# Designing a minibinder for an IPExxxVDY family protein

The target is an IPExxxVDY family protein from Bacteroidota.

Target sequence: MQVPTDDIDFMLTLNPHGWSTCLVFVQGKVYELYITHVFGDPYYDFIHALELLMTGQNSVSFFWYDEPGGNQIEIVRLSSEKHKAFVRIQGFSESFGDEIKNLEELVSFEINVNALLTIAYLQLRKTFLLLKVRSFAKERDSIFPFAKFVEFEKLISKQLNL

Starting binder sequence: MRRKYKPMSPEQIDRFVEKLIEAFEKKRGLPRKKLAKYAEDDLIGLASRQRDFPGAKIVAKKLAKVVKKNFGIKIEIPD

Predicted starting complex, target first:
Amino acid sequence: MQVPTDDIDFMLTLNPHGWSTCLVFVQGKVYELYITHVFGDPYYDFIHALELLMTGQNSVSFFWYDEPGGNQIEIVRLSSEKHKAFVRIQGFSESFGDEIKNLEELVSFEINVNALLTIAYLQLRKTFLLLKVRSFAKERDSIFPFAKFVEFEKLISKQLNL
Amino acid sequence: MRRKYKPMSPEQIDRFVEKLIEAFEKKRGLPRKKLAKYAEDDLIGLASRQRDFPGAKIVAKKLAKVVKKNFGIKIEIPD
């Protein structure tokens, strides 16, 4: 079965009231993820996963919780083409207790790892910079990990030769 | 494409309420006004999800009652 490998983008938006939205664009289709900061640390977890991917892990995953439920995001380098990764986003309707059950694939795709990192960096840097603007920061319960991002920026600049 | 949520059973609602209250309990060290805003922001955000989460407003209103009982915080969920 062939998975999409081109025409991939995403937008990660920090919204008022401590919520975030990620819009994932795959070959002209839009998939929407709602993200709460109440059950997790979504920006920290995303940055951490990308750092692990850049520093030697071939398979990483993290959760972006919703209310209820959430999404699991997996990023796995292809064994024969390590410059590419397979990304899978699976939704779940309930995460109460210690188990997540009934994972259902929302979308999956292949992407060049540096393209993934480029899009992610630009989205995270956008939020980092916007939170310095008073009118943007005023209505947002900031959960953005500034120190973590600064360290991430050093690592990703090296990876992408910026 | 949005994932639509299935209606929750009464038991699922109770478990969700318990987990949300647990999360708010971790914030009890905040000044009362900040805790109230934190809880209000979360529930208003949830209530706005009618399009992909039918019944979200009903669940948010139930949560507001439980938050008032457990924390003494009054939250108004817009119609």
């Amino acid at each position: 079965m062939q998975v999409p490998t081109d025409d991939i983008d995403f937008m990660l938006t920090l919204n008022p009231h401590g919520w975030s939205t990620c819009l994932v664009f795959v070959q002209g289709k839009v998939y929407e993820l709602y993200i709460t900061h109440v059950f997790g640390d979504p920006y920290y977890d995303f940055i951490h996963a990308l750092e692990l991917l850049m520093t030697g892990q071939n398979s990483v995953s993290f959760f972006w919780y919703d209310e209820p439920g959430g999404n699991q995001i997996e990023i796995v380098r292809l064994s024969s083409e390590k410059h590419k990764a397979f990304v899978r986003i699976q939704g779940f309707s309930e995460s109460f207790g210690d188990e997540i059950k009934n994972l259902e694939e929302l979308v999956s795709f292949e992407i060049n790892v540096n393209a993934l990192l480029t899009i992610a960096y630009l989205q995270l840097r956008k939020t980092f910079l916007l939170l310095k603007v008073r009118s943007f920061a005023k209505e947002r319960d900031s959960i953005f990990p500034f120190a973590k991002f600064v360290e991430f920026e050093k690592l990703i600049s090296k990876q992408l030769n910026l | 494409m949005r994932r639509k949520y299935k209606p929750m059973s009464p038991e699922q609602i109770d478990r969700f309420v318990e987990k949300l209250i647990e999360a708010f309990e971790k914030k009890r060290g905040l000044p009362r006004k900040k805790l109230a805003k934190y809880a209000e922001d979360d529930l208003i955000g949830l209530a706005s999800r009618q399009r992909d989460f039918p019944g979200a407003k009903i669940v948010a209103k139930k949560l507001a009652k439980v938050v008032k009982k457990n924390f003494g915080i009054k939250i108004e969920i817009p119609d």

All structures and binding effects described here are inferred by computation, not observed in experiments.

## Y5W + A23G + D42K

What does Y5W + A23G + D42K do to the starting binder? It is predicted to impair binding severely. Originally, binder Y5 hydrogen-bonds to target D66, A23 rests against target V38 and F39, and D42 lies near target E67. The candidate cannot be placed reliably on the target, so contacts cannot identify the cause. The starting design remains the incumbent, the best so far.

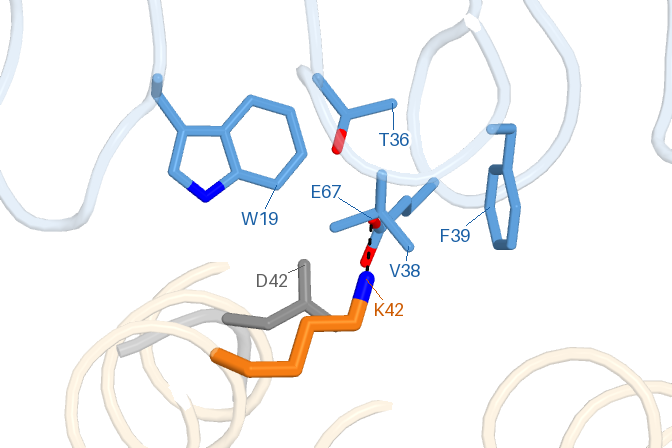
D42K near target W19, V38 and E67, with the old side chain gray, the new one orange and target residues blue. Dashes in these pictures mark polar contacts in a single prediction; the text goes by what most predictions agree on, which may be fewer bonds.

## K19F + Y38K + D42H

How does K19F + Y38K + D42H fare? The modelled interaction gets weaker. Binder F19 adds contacts with target Y65 and G97, and H42 hydrogen-bonds to target E67. However, position 42 loses its backbone hydrogen bond to target W19, and position 38 no longer reaches target V38. These losses may outweigh the gains.

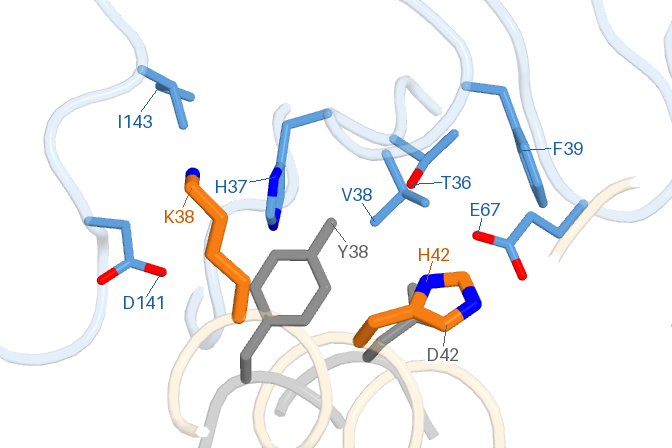
D42H and Y38K with target H37, V38 and E67.

## K19Y + K34R

What about K19Y + K34R? This candidate is predicted to bind more tightly and becomes the incumbent. Binder Y19 keeps the lysine's contacts with target F39 and F96 and adds E94 and G97, while binder M8 and Q12 also reach F96. Position 34 has no lasting contact before or after. A tyrosine ring plausibly suits this aromatic patch, though neither change is tested alone.

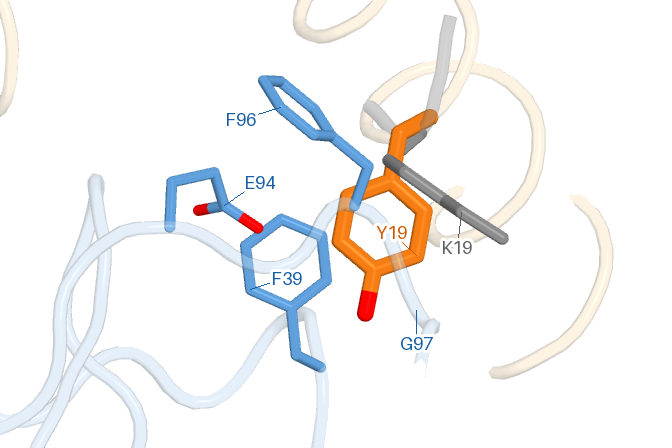
K19Y beside target F39, E94, F96 and G97.

## E18K + D42Q + P78E

Does E18K + D42Q + P78E help or hurt? It is predicted to be very harmful. Binder Q42 stays against target V38 and removes a negative charge near target E67, while positions 18 and 78 remain off the interface. Binder Q12 and L46 lose touch with target F96 and E67, respectively, but the contacts do not readily explain so large a drop.

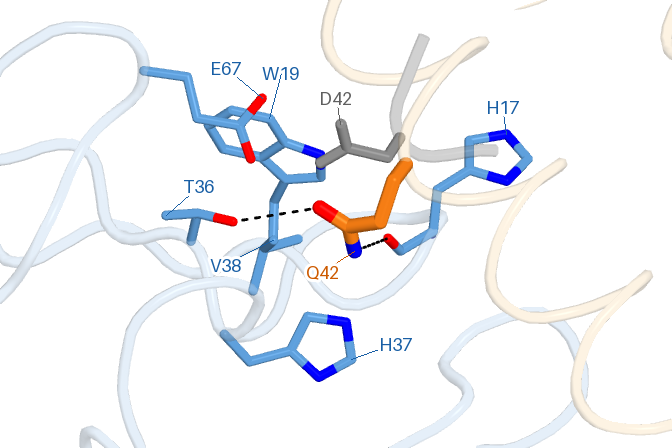
D42Q among target W19, H37, V38 and E67.

## R3L + G45D

What follows from R3L + G45D? The modelled interaction gets much weaker. Binder L3 still lies against target G91 and F92, but cannot make arginine's hydrogen bond to target S93 or salt bridge to E104. Binder D45 gains a hydrogen bond to target W19, apparently too little to compensate.

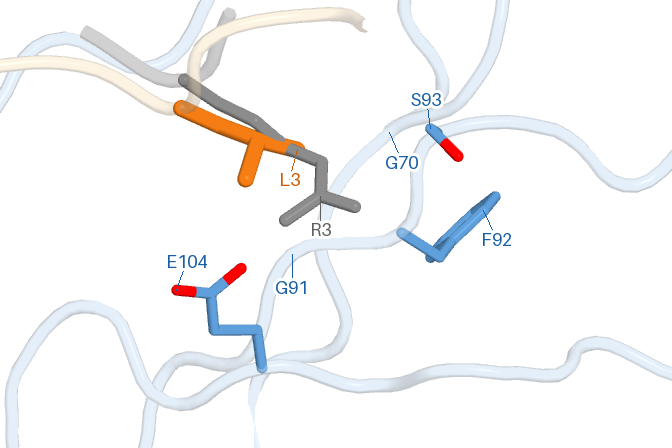
R3L with target G91, F92, S93 and E104.

## E40K + P78E + D79N

Where does E40K + P78E + D79N lead? It is predicted to improve binding, and all three changes carry forward. None of these positions holds a target contact before or after. Binder I44 newly meets target H17, so the benefit may be indirect.

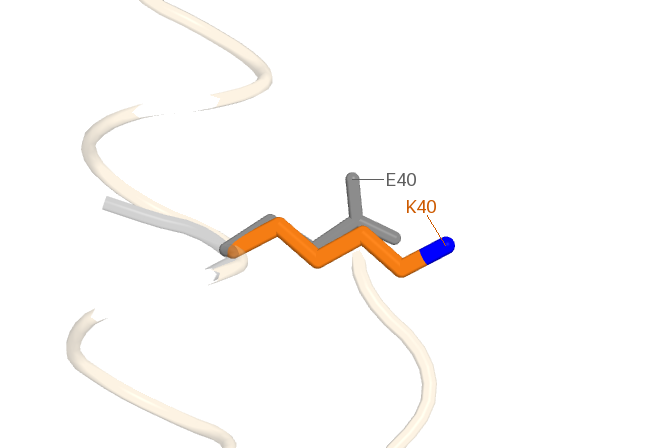
E40K, with no target residue near enough to draw.

## E18K + E25A

How does E18K + E25A compare? It is predicted to bind far more weakly than the incumbent. Neither position engages the target, and contacts elsewhere shift both ways, offering no clear explanation. Removing two acidic side chains might disturb the first helix or the binder's charge balance.

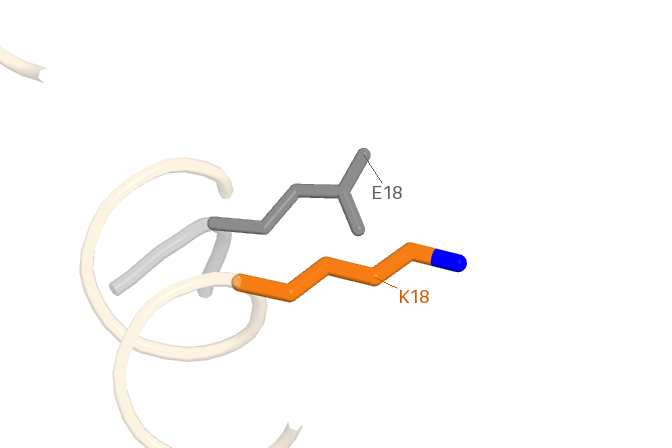
E18K, with no target residue within drawing distance.

## A39L + D42Q

What happens with A39L + D42Q? The modelled interaction gets stronger, making this the incumbent. Binder L39, like the alanine before it, stays off the target. Q42 retains contact with target V38 and may ease repulsion from target E67, though L39 could also contribute. Both D42Q and P78E have now appeared in favored candidates, which casts suspicion on their earlier companion, E18K.

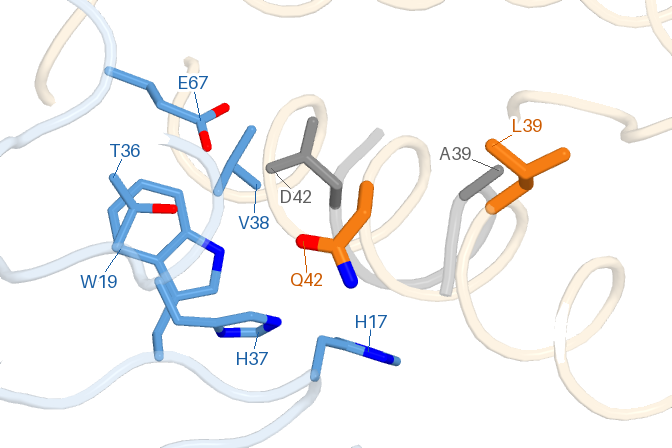
D42Q and A39L with target W19, H37, V38 and E67.

## I44M + R49Y

What is the effect of I44M + R49Y? It is predicted to impair binding greatly. Binder Y49 preserves contact with target W19 and Y34 but, being uncharged, loses arginine's salt bridge to D66. Binder M44 only grazes target H17, where isoleucine sat snugly. Either loss could matter.

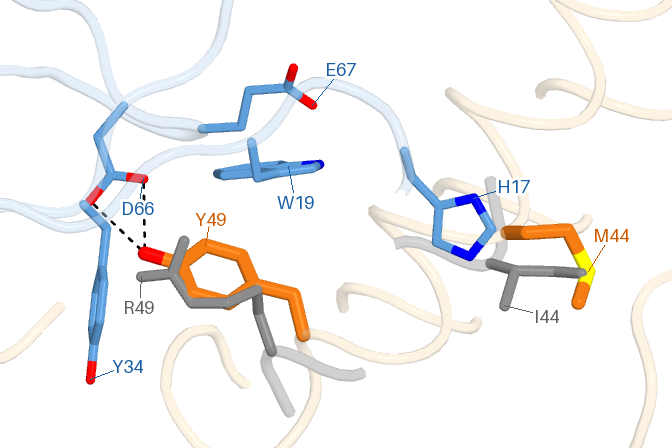
R49Y and I44M near target H17, W19, Y34 and D66.

## R3N + Q42W

How does the binder respond to R3N + Q42W? It is predicted to bind much more weakly. In the incumbent, R3 forms a salt bridge with target D66 and hydrogen-bonds to the target backbone at P68, G70 and F92. The shorter, neutral asparagine loses this network. Binder W42 adds contacts with target W19, T36 and E67, seemingly without making up for it.

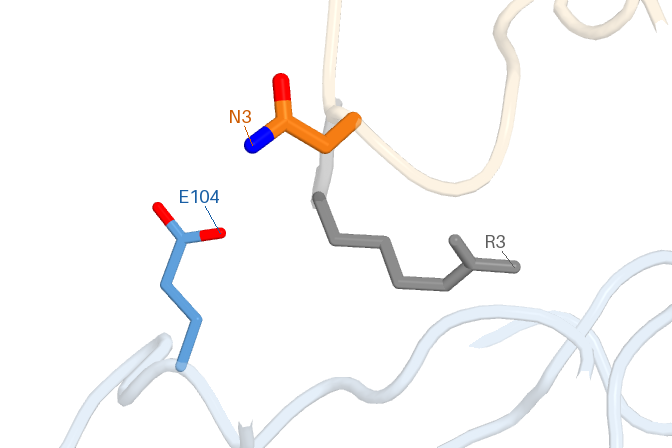
R3N near target E104, with the old binder laid onto the new pose.

## Y19R + Q42N

Which way does Y19R + Q42N go? It is predicted to be harmful. Binder R19 stays on target F39, F96 and G97 and forms a salt bridge with E94. N42, a carbon shorter than glutamine, only brushes target V38, and binder R3 loses its salt bridge to target D66. Neutrality alone may therefore be insufficient at position 42.

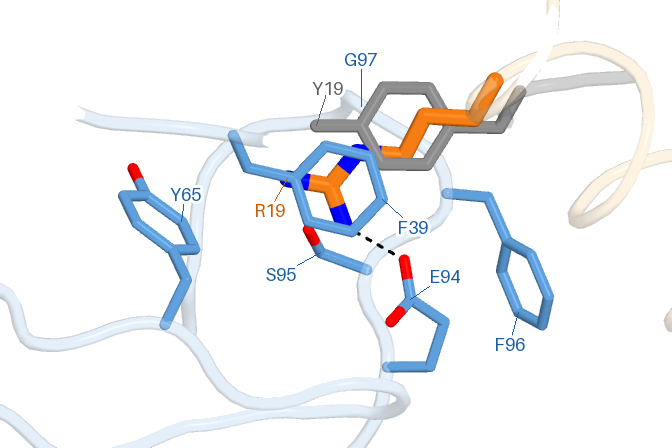
Y19R beside target F39, E94, F96 and G97.

## M8F + G45Y

What comes of adding rings with M8F + G45Y? The modelled interaction weakens. Binder F8 meets the same target residues as methionine, P68, E94 and F96, and Y45 settles against target H17 and W19. Yet binder R3 loses its bonds to target D66 and P68, suggesting that the added bulk shifts other parts of the interface.

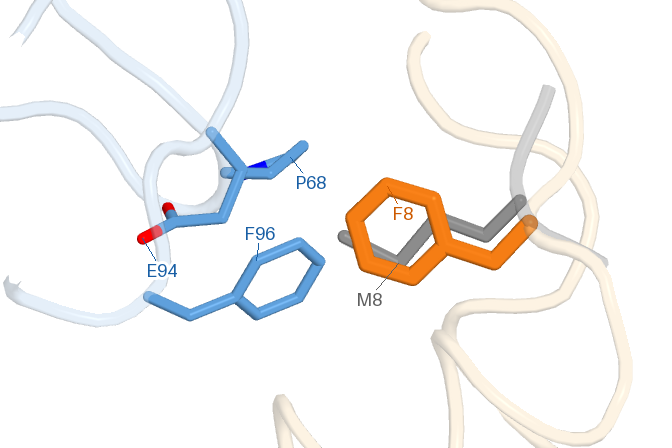
M8F with target P68, E94 and F96.

## Y5K + L20R

And what of adding positive charges with Y5K + L20R? This is predicted to impair binding sharply. Binder K5 trades tyrosine's hydrogen bond and packing with target D66 for a salt bridge. R20 keeps leucine's contact with target F39 and pairs with target E67 and E94. Meanwhile, binder R3 loses D66, perhaps through competition with K5. New salt bridges need not be a net gain.

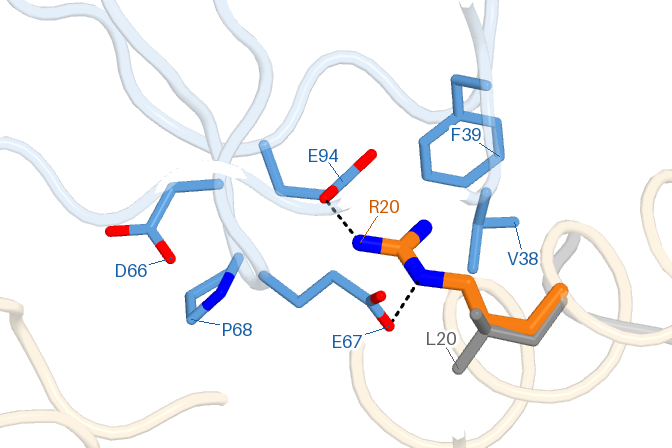
L20R near target F39, E67 and E94.

## F16A + Y19A

What does F16A + Y19A do? The modelled interaction gets far weaker. Together, the binder's two rings cover target F39, E67, P68, E94, F96 and G97. A16 retains only F96, and A19 scarcely reaches the surface. The small methyl groups probably leave this hydrophobic patch poorly covered.

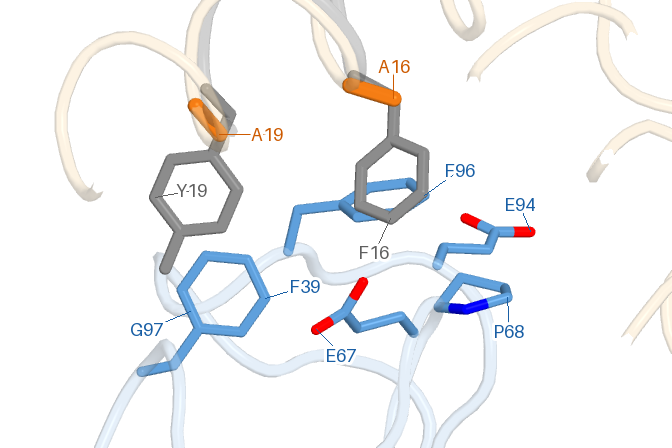
F16A and Y19A with target F39, P68, E94 and F96.

## M1Y + M8I + D52I

How does M1Y + M8I + D52I turn out? It is predicted to be highly harmful. Binder Y1 keeps the backbone pairing with target V30 and E32 and adds a hydrogen bond to K29, while I52 gains contact with target Y34. However, I8 loses methionine's hold on target P68, E94 and F96. Since phenylalanine kept those contacts, the shorter, branched isoleucine may lack the reach.

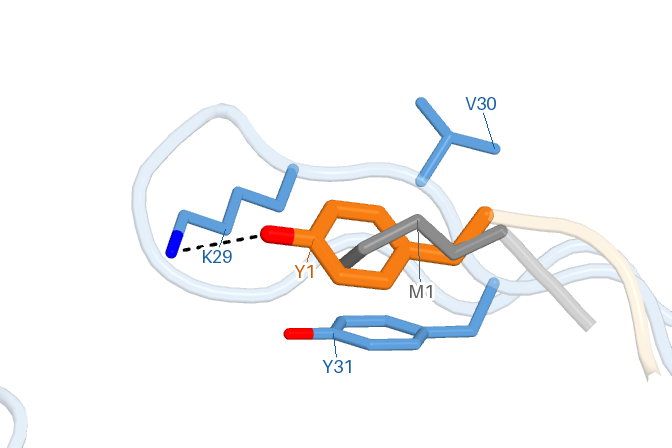
M1Y beside target K29, V30 and Y31.

## M1V + Y38R + R49K

What results from M1V + Y38R + R49K? The candidate is predicted to bind far more weakly. Binder V1 keeps the backbone pairing but loses target K29, and R38 gains a salt bridge to target D141. K49 loses arginine's contacts with target W19, Y34 and D66, suggesting that positive charge cannot substitute for arginine's long reach and flat tip.

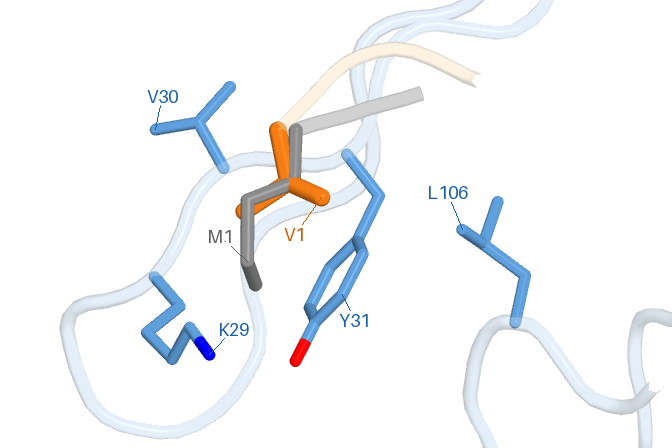
M1V with target K29, V30, Y31 and L106.

## The resulting design and what the target wants

The best design combines K19Y + K34R + A39L + E40K + D42Q + P78E + D79N. It is predicted to bind much more tightly than the start, with a confidently modelled interface.

Final binder sequence: MRRKYKPMSPEQIDRFVEYLIEAFEKKRGLPRKRLAKYLKDQLIGLASRQRDFPGAKIVAKKLAKVVKKNFGIKIEIEN

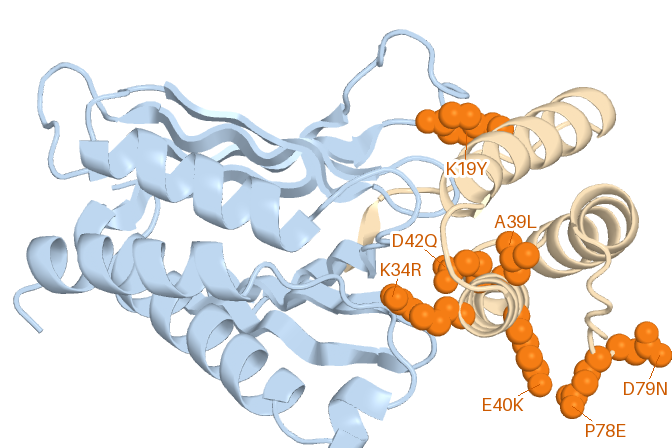
The whole final complex, with the target pale blue, the binder pale orange and side chains that differ from the start as orange spheres.

The predictions favor a binder that begins with a strand, pairing M1 with the backbone of target V30 and E32 and placing R2 against the charge of E32. They favor arginine at binder positions 3 and 49 and tyrosine at 5, all engaging target D66.

Over target F39, P68 and F96, they favor hydrophobic cover from binder M8, F16, Y19 and L20, with aromatic rings at 16 and 19. On the second helix, the preferred design sets neutral Q42 against target V38, and D41 and I44 against target H17. Binder K27 and R34 supply positive partners for target D141.

The predictions argue against shrinking the rings at 16 and 19, replacing R3 or R49, introducing E18K, or adding bulk or charge at the expense of R3's network. Because every candidate combines changes, these preferences at individual positions remain inferences.